# Minibinder designs against an ASCH domain protein

The target was an ASCH domain-containing protein from Weeksella virosa.

Target sequence: MQTRNLLLPIKQEYYDQILAGTKKIETREVTYENMLTYCDADCDYIYTYDDGNIIPREYDTVTFMAKDREQMVVKVDKIKVFMLLDEETNKYEMKQDEYGLDYYPTVAEIHLAGIISK

Starting binder: MSELKKNLLFLLFPFGIGLEMSDLSDEEKKEKLADQLEKLVNRFVSSDEEKERVKRESVELINKMRAKKGKPPFDYEEIRKLR

Structure prediction before any mutation:
């Protein structure tokens, strides 16, 4: 059985927080450049649960790389991929990129469990 | 997957979900979609012939999302005429 591992660069500060157990969720902006890393998708579709929420790409572990640190392998509890809601309106916030194209900010939350190796 | 397909998926999929969660009428949604499609093809597509193909394929993608929610598809020709 092959372990599905996500390899991520991270700042030393956040690496140290994960190692210390004080940071339990790593959050990444999802863009068209990295959507295949975080979303269960193919060339024609992004897969969703029956309720419409985005199905995350599944990983068993994440390996963090930071300057002057050994690679740290951490078990993944779960990953959530979702568009950001405006808390006051309960509606999704639309923004424009540098070309004027509308998009909805989307994030991946990587919920971390125990450190496997460091 | 081509860069164009990847861009279409990411930009249109959350956009489509957001439109369906909105209070907008179907006519307002079509207008928003028409505007988004023009911006998208002007950014990523240089050929006028390809712009039409890309817009049509994008509406088909949106309609796949609508079908999962039991919504009737948008008619591309109606959307095209808005622009």
């Amino acid at each position: 059985m092959q372990t599905r591992n996500l390899l991520l660069p991270i700042k030393q500060e956040y690496y140290d927080q994960i190692l210390a157990g004080t940071k339990k969720i790593e959050t990444r902006e999802v863009t068209y450049e990295n959507m295949l890393t975080y979303c269960d998708a193919d060339c024609d579709y992004i897969y969703t649960y029956d309720d419409g929420n985005i199905i995350p790409r599944e990983y068993d572990t994440v390996t963090f790389m930071a300057k002057d640190r050994e690679q740290m392998v951490v078990k993944v509890d779960k990953i959530k991929v979702f568009m950001l809601l405006d808390e006051e309106t309960n509606k999704y916030e639309m923004k424009q990129d540098e070309y004027g194209l509308d998009y909805y900010p989307t994030v991946a939350e990587i919920h971390l469990a125990g450190i496997i190796s460091k | 997957m081509s860069e164009l397909k990847k861009n279409l998926l990411f930009l249109l999929f959350p956009f489509g979900i957001g439109l369906e969660m909105s209070d907008l009428s179907d006519e307002e949604k079509k207008e928003k979609l028409a505007d988004q499609l023009e911006k998208l093809v002007n950014r990523f597509v240089s050929s006028d012939e390809e712009k039409e193909r890309v817009k049509r394929e994008s509406v088909e993608l949106i309609n796949k999302m609508r079908a999962k929610k039991g919504k009737p598809p948008f008619d591309y020709e109606e959307i095209r005429k808005l622009r």

All structures and effects described here were predicted by computer, and none was confirmed by experiment.

## 1. D23E

Asp23, in a binder loop, formed a salt bridge with the target's Lys91. With D23E, predicted binding was unchanged from the starting binder, which remained the reference. The longer glutamate only grazed Lys91, suggesting that the bridge itself contributed little.

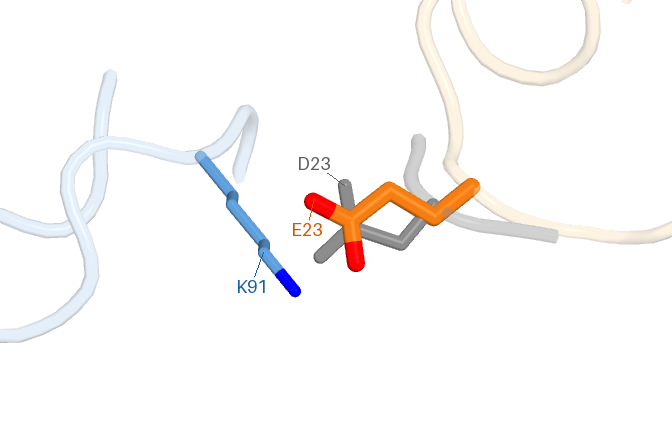
D23E beside the target's Lys91, with the old side chain in gray, the new one in orange and target residues in blue. Dashes in these pictures mark polar contacts in a single prediction; the description keeps to bonds found in a majority of the models.

## 2. L11K

L11K replaced a leucine in the binder's first helix that rested against the target's Leu101. Predicted affinity stayed level, and the replacement was not kept. Lysine lay against the target's Tyr32 and Leu101, its hydrocarbon stem probably standing in for leucine.

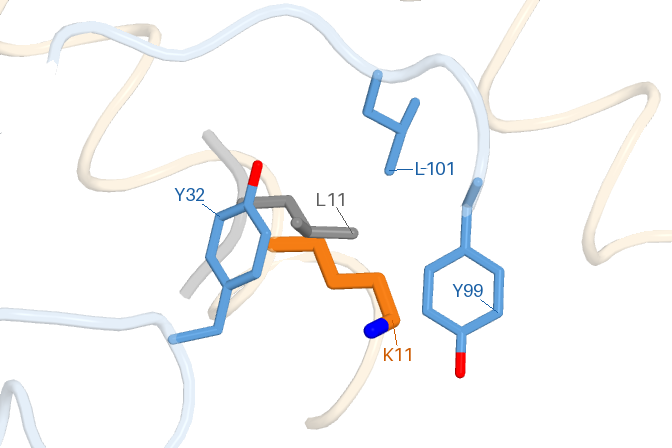
L11K with the target's Tyr32, Tyr99 and Leu101, the old binder superimposed on the new pose.

## 3. L61V

Leu61, in the binder's third helix, only brushed the target's Asp44 and Tyr45. The predicted effect of L61V was neutral, and the reference stood. Valine made the same faint contacts, so there was apparently little to lose by shortening this side chain.

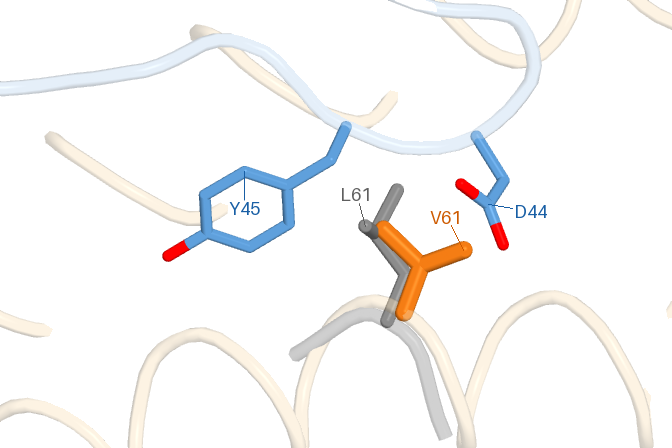
L61V near the target's Asp44 and Tyr45.

## 4. F13V and R43F

This design combined F13V in the first helix with R43F in the second. Phe13 had packed against the target's Ile46 and Ile54, while Arg43 paired with the target's Asp97 and leaned on its Tyr99.

Predicted binding was essentially unchanged, and neither replacement was kept. Val13 held Ile46 but not Ile54, and Phe43 retained Tyr99 without the salt bridge. The binder's Pro14 also gained contact with Ile46. The lost contacts may have been dispensable, though opposing effects could have canceled.

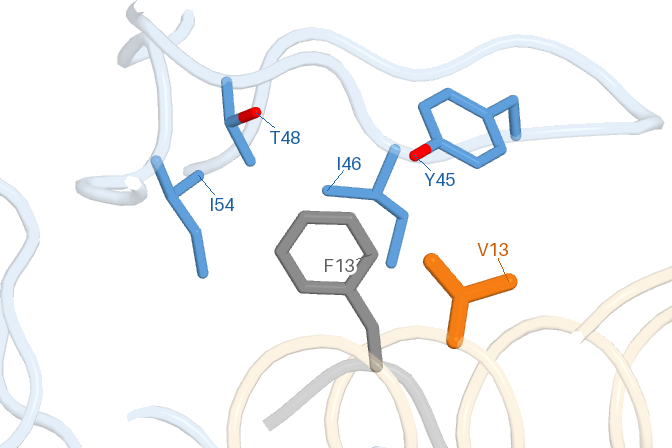
F13V among the target's Tyr45, Ile46, Thr48 and Ile54.

## 5. K5R and R43E

K5R altered a first-helix lysine that formed a salt bridge with the target's Asp44. R43E reversed the charge of the arginine that contacted the target's Asp97 and Tyr99.

The design was predicted to bind about as tightly as the reference and was set aside. Arg5 preserved the bridge to Asp44, and Glu43 still lay against Tyr99. A second design had now lost the Asp97 bridge at no net cost, hinting that it mattered little.

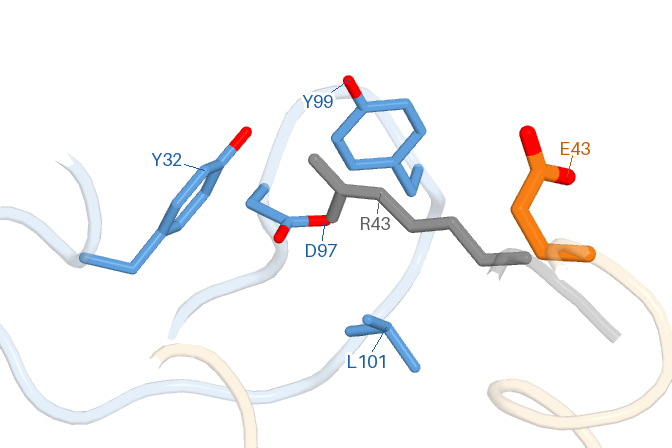
R43E with the target's Tyr32, Asp97, Tyr99 and Leu101.

## 6. P14L

Pro14, in the binder's first helix, made only glancing contact with the target's Met83, Tyr104 and Thr106. With P14L, predicted affinity increased, and this design became the reference.

Leucine packed against the target's Thr31 and Met35, although the binder's Leu11 and Gln36 lost contact with the target's Leu101, and its Lys68 with the target's Tyr45. Engaging an underused surface probably helped. So may removing proline, which cannot donate a backbone hydrogen bond and tends to distort helices.

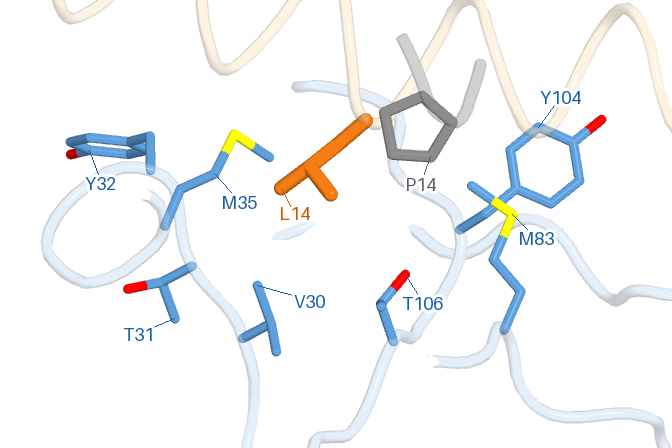
P14L with the target's Val30, Thr31, Tyr32, Met35, Met83, Tyr104 and Thr106.

## 7. M21Q

M21Q put a polar side chain in place of a first-helix methionine that lay on the target's Tyr92. Predicted binding was unchanged, so methionine stayed. Glutamine kept the Tyr92 contact and hydrogen-bonded to the target's Asn53. Any benefit may have been offset along the helix, where the binder's Asn7 and Leu11 lost contact with the target's Tyr32.

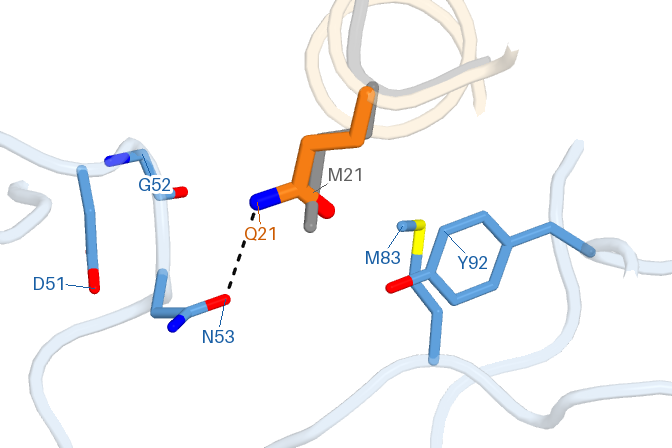
M21Q near the target's Asp51, Gly52, Asn53, Met83 and Tyr92.

## 8. L19E and Q36R

L19E changed a first-helix leucine that lightly touched the target's Met94 and Tyr104. Q36R changed a second-helix glutamine that packed against the target's Asp102 and hydrogen-bonded to its backbone.

The pair was predicted to diminish binding sharply and was discarded. The complex could not be modelled with confidence, so no new contacts could be read. Leu19 may have supported the binder's own fold, or arginine may have disrupted the backbone hydrogen bond, but the two effects could not be separated.

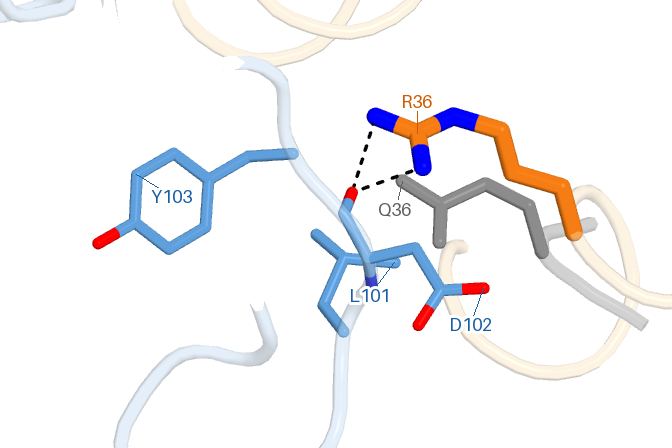
Q36R with the target's Leu101, Asp102 and Tyr103.

## 9. K69D

Lys69, in the binder's third helix, just reached the target's Asp51 and Gly52. K69D left predicted affinity about where it was and was not adopted. Aspartate made no consistent contact with the target, so this position was probably too peripheral for its charge to matter.

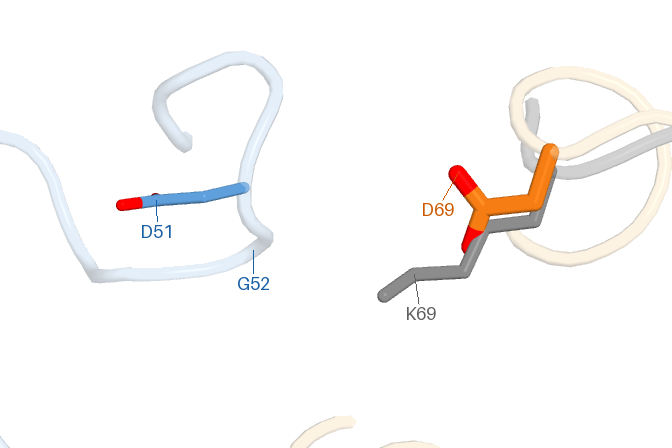
K69D near the target's Asp51 and Gly52.

## 10. F13Y and K32F

F13Y added a hydroxyl to the ring that rested on the target's Tyr45 and Ile46 in the current reference. K32F replaced a second-helix lysine lying against the target's Met94.

Together they had a neutral predicted effect, and the reference stood. Tyr13 packed on Ile46 and hydrogen-bonded to its backbone but no longer packed on Tyr45, while Phe32 kept the Met94 contact. The new hydrogen bond may merely have compensated for the lost packing.

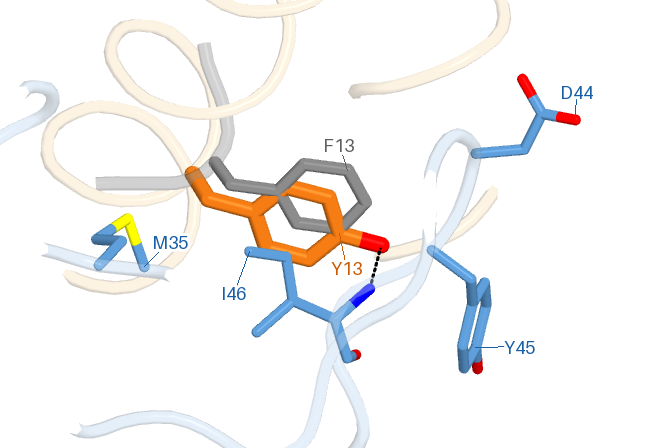
F13Y with the target's Met35, Asp44, Tyr45 and Ile46.

## 11. K39E

K39E reversed a charge in the binder's second helix. Lys39 had hydrogen-bonded to the backbone of the target's Gly100, packed against that residue and Leu101, and formed a salt bridge with the target's Asp102.

The design was predicted to bind more weakly and was dropped. Glutamate barely reached Gly100 and Leu101, and a new hydrogen bond from the binder's Arg43 to the backbone of the target's Tyr99 did not compensate. The likely cause was the loss of lysine's amino group, which suits both a backbone carbonyl and an acidic neighbor.

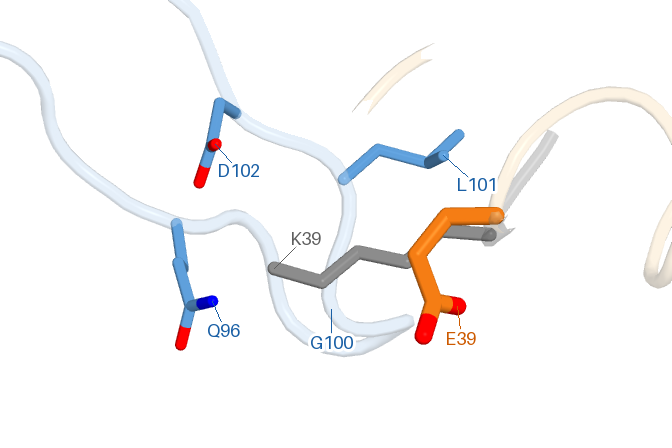
K39E with the target's Gln96, Gly100, Leu101 and Asp102.

## 12. F13L

F13L exchanged the binder's aromatic ring on the target's Tyr45 and Ile46 for a branched aliphatic side chain. Predicted binding was greatly improved, and the design became the reference, carrying P14L with it.

Leu13 retained both contacts and added the target's Asp44. The binder's Leu14 and Ile17 also gained contact with Ile46, and its Phe15 with the target's Tyr104, while its Met1 left the target's Cys43. Leucine probably let the first helix seat more snugly than a ring did, while reaching further than valine. The valine and tyrosine comparisons were imperfect, since each came with a second replacement.

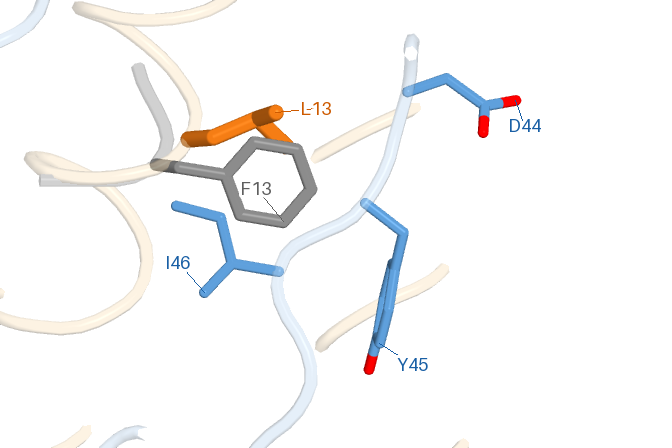
F13L against the target's Asp44, Tyr45 and Ile46.

## 13. R43H

In this reference, the binder's Arg43 lay against the target's Tyr99 and Leu101. R43H made no appreciable difference to predicted affinity and was not kept. Histidine preserved both contacts. Phenylalanine and glutamate had also touched Tyr99, suggesting that many side chains could cover this spot.

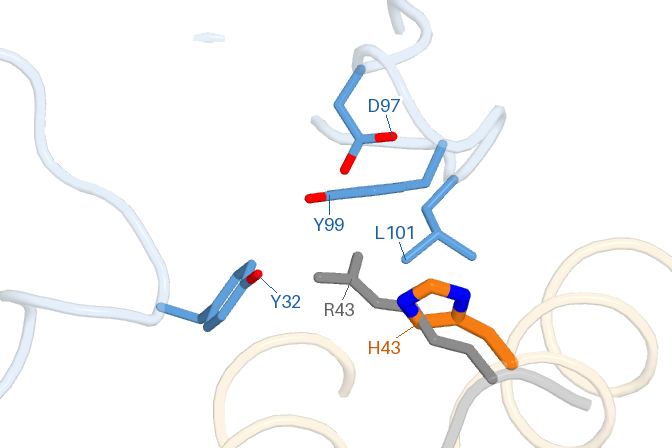
R43H with the target's Tyr32, Asp97, Tyr99 and Leu101.

## 14. K39Y

K39Y replaced the binder lysine that bonded to the target's Gly100 backbone, packed on its Leu101 and paired with its Asp102. The predicted effect was strongly negative, and lysine was retained.

Tyrosine packed against Gly100 and Leu101 and hydrogen-bonded to the target's Tyr99 backbone instead. The salt bridge vanished, as did packing by the binder's Phe10, Leu13 and Gln36 on the target's Tyr32, Asp44 and Asp102, respectively. Like glutamate, tyrosine lacked the positive amino group, and its bulk may also have unsettled the wider interface.

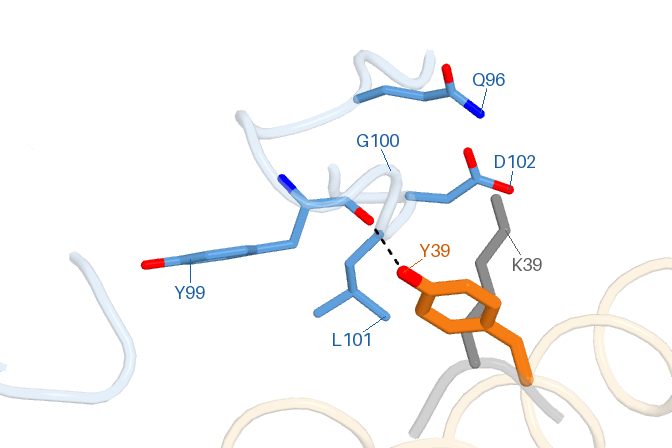
K39Y with the target's Gln96, Tyr99, Gly100, Leu101 and Asp102.

## 15. D23Y

The binder's loop residue Asp23 now rested against the target's Lys91. With D23Y, predicted affinity decreased, and the reference stood. Tyrosine found no lasting contact with the target. Since glutamate had been tolerated, an acidic group near Lys91 may have been useful even without a firm salt bridge, or the loop may have accommodated a ring poorly.

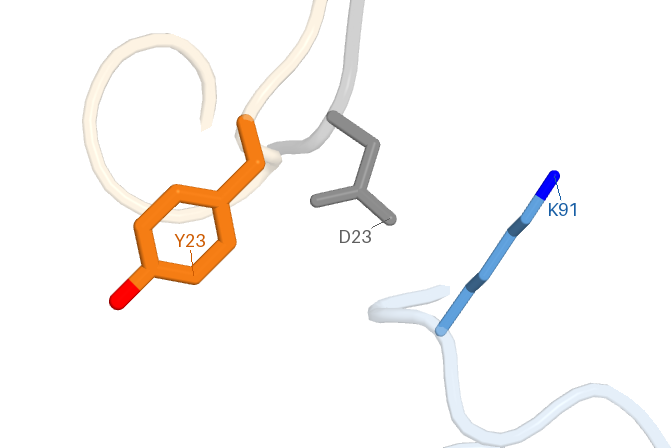
D23Y near the target's Lys91.

## 16. L19Y

L19Y enlarged the first-helix leucine that skimmed the target's Met94 and Tyr104. The design was predicted to bind much more weakly and was discarded.

Tyr19 barely met Tyr104, and the binder shifted on the target. Its Leu9 moved from the target's Asp44 to Ile46, and its Asn7 left the target's Tyr32. Position 19's own sparse contacts did not explain so large a loss. Leucine may have helped hold the binder's helices in place, which would also fit the design containing L19E.

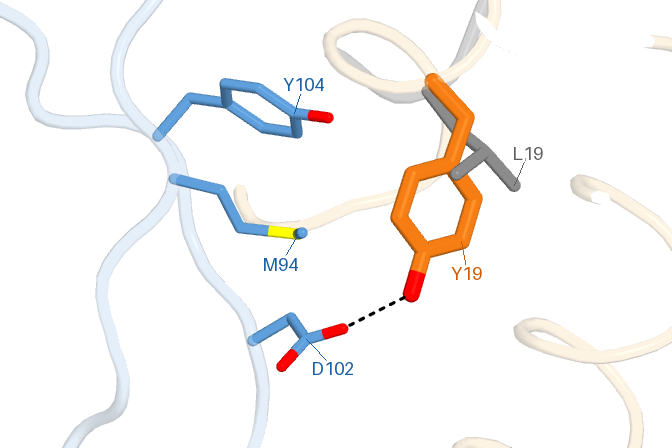
L19Y with the target's Met94, Asp102 and Tyr104.

## 17. N7Y and L14N

Both replacements lay in the binder's first helix. N7Y changed an asparagine resting on the target's Tyr32, and L14N changed the leucine packed against the target's Thr31, Tyr32, Met35 and Ile46.

The pair was predicted to boost binding, and the design became the reference. Tyr7 packed against the target's Tyr32 and Tyr99 and hydrogen-bonded to its Asp97. Asn14 lay on the target's Tyr104, hydrogen-bonding to that residue's backbone and to Thr106. The binder's Phe10 gained the target's Val30, Thr31 and Ile46, taking over some of the surface Leu14 had covered. Adding hydrogen bonds while keeping that surface covered probably helped, but neither replacement was tested alone.

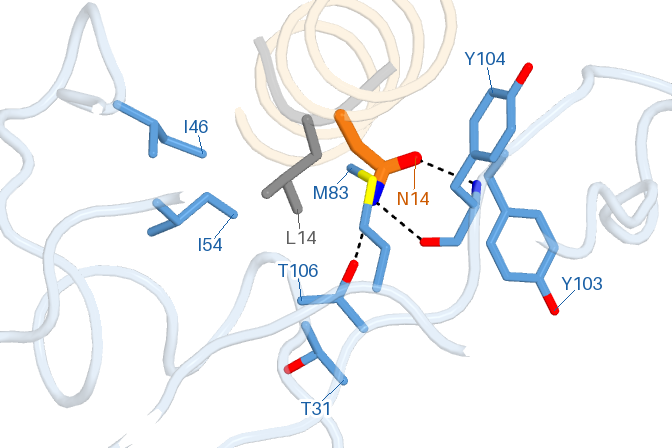
L14N with the target's Thr31, Ile46, Ile54, Met83, Tyr103, Tyr104 and Thr106.

## The final design

Design 17 was the best overall. It differed from the start by N7Y, F13L and P14N, had a confidently modelled interface, and was predicted to bind much more tightly than the starting binder.

Final sequence: MSELKKYLLFLLLNFGIGLEMSDLSDEEKKEKLADQLEKLVNRFVSSDEEKERVKRESVELINKMRAKKGKPPFDYEEIRKLR

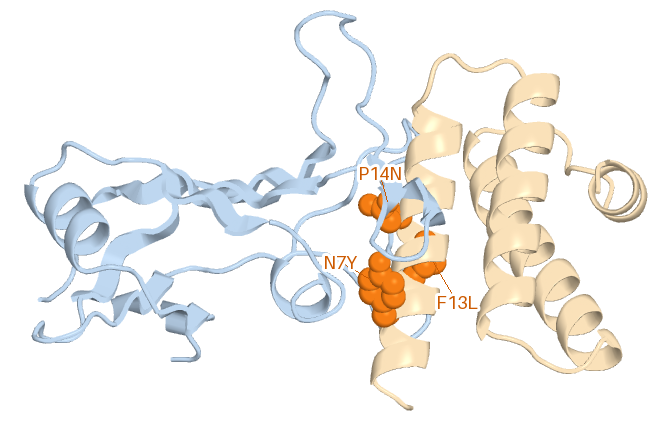
The final complex, with the target in pale blue, the binder in pale orange and side chains that differ from the start as orange spheres.

## What the predictions favored

The predictions favored a first helix with hydrophobic side chains gathered around the target's Ile46. Leucine at binder position 13 gave the largest single gain, and it was flanked by Phe10 and Ile17, neither of which was varied. Binder position 14 did better without proline, either as leucine facing the target's Thr31 and Met35 or, together with Tyr7, as asparagine bonded to the target's Tyr104 and Thr106.

On the second helix, the predictions favored lysine at position 39, bonded to the target's Gly100 backbone near Asp102. The binder's Gln36 held the Asp102 backbone, though its contribution was never isolated. Elsewhere in the binder, they favored leucine at position 19 and an acidic residue at 23, while positions 11, 21, 43, 61 and 69 tolerated the replacements tried without gain.

The choices to avoid, by these predictions, were glutamate or tyrosine at binder position 39, tyrosine at 19 or 23, and the combination of Glu19 with Arg36.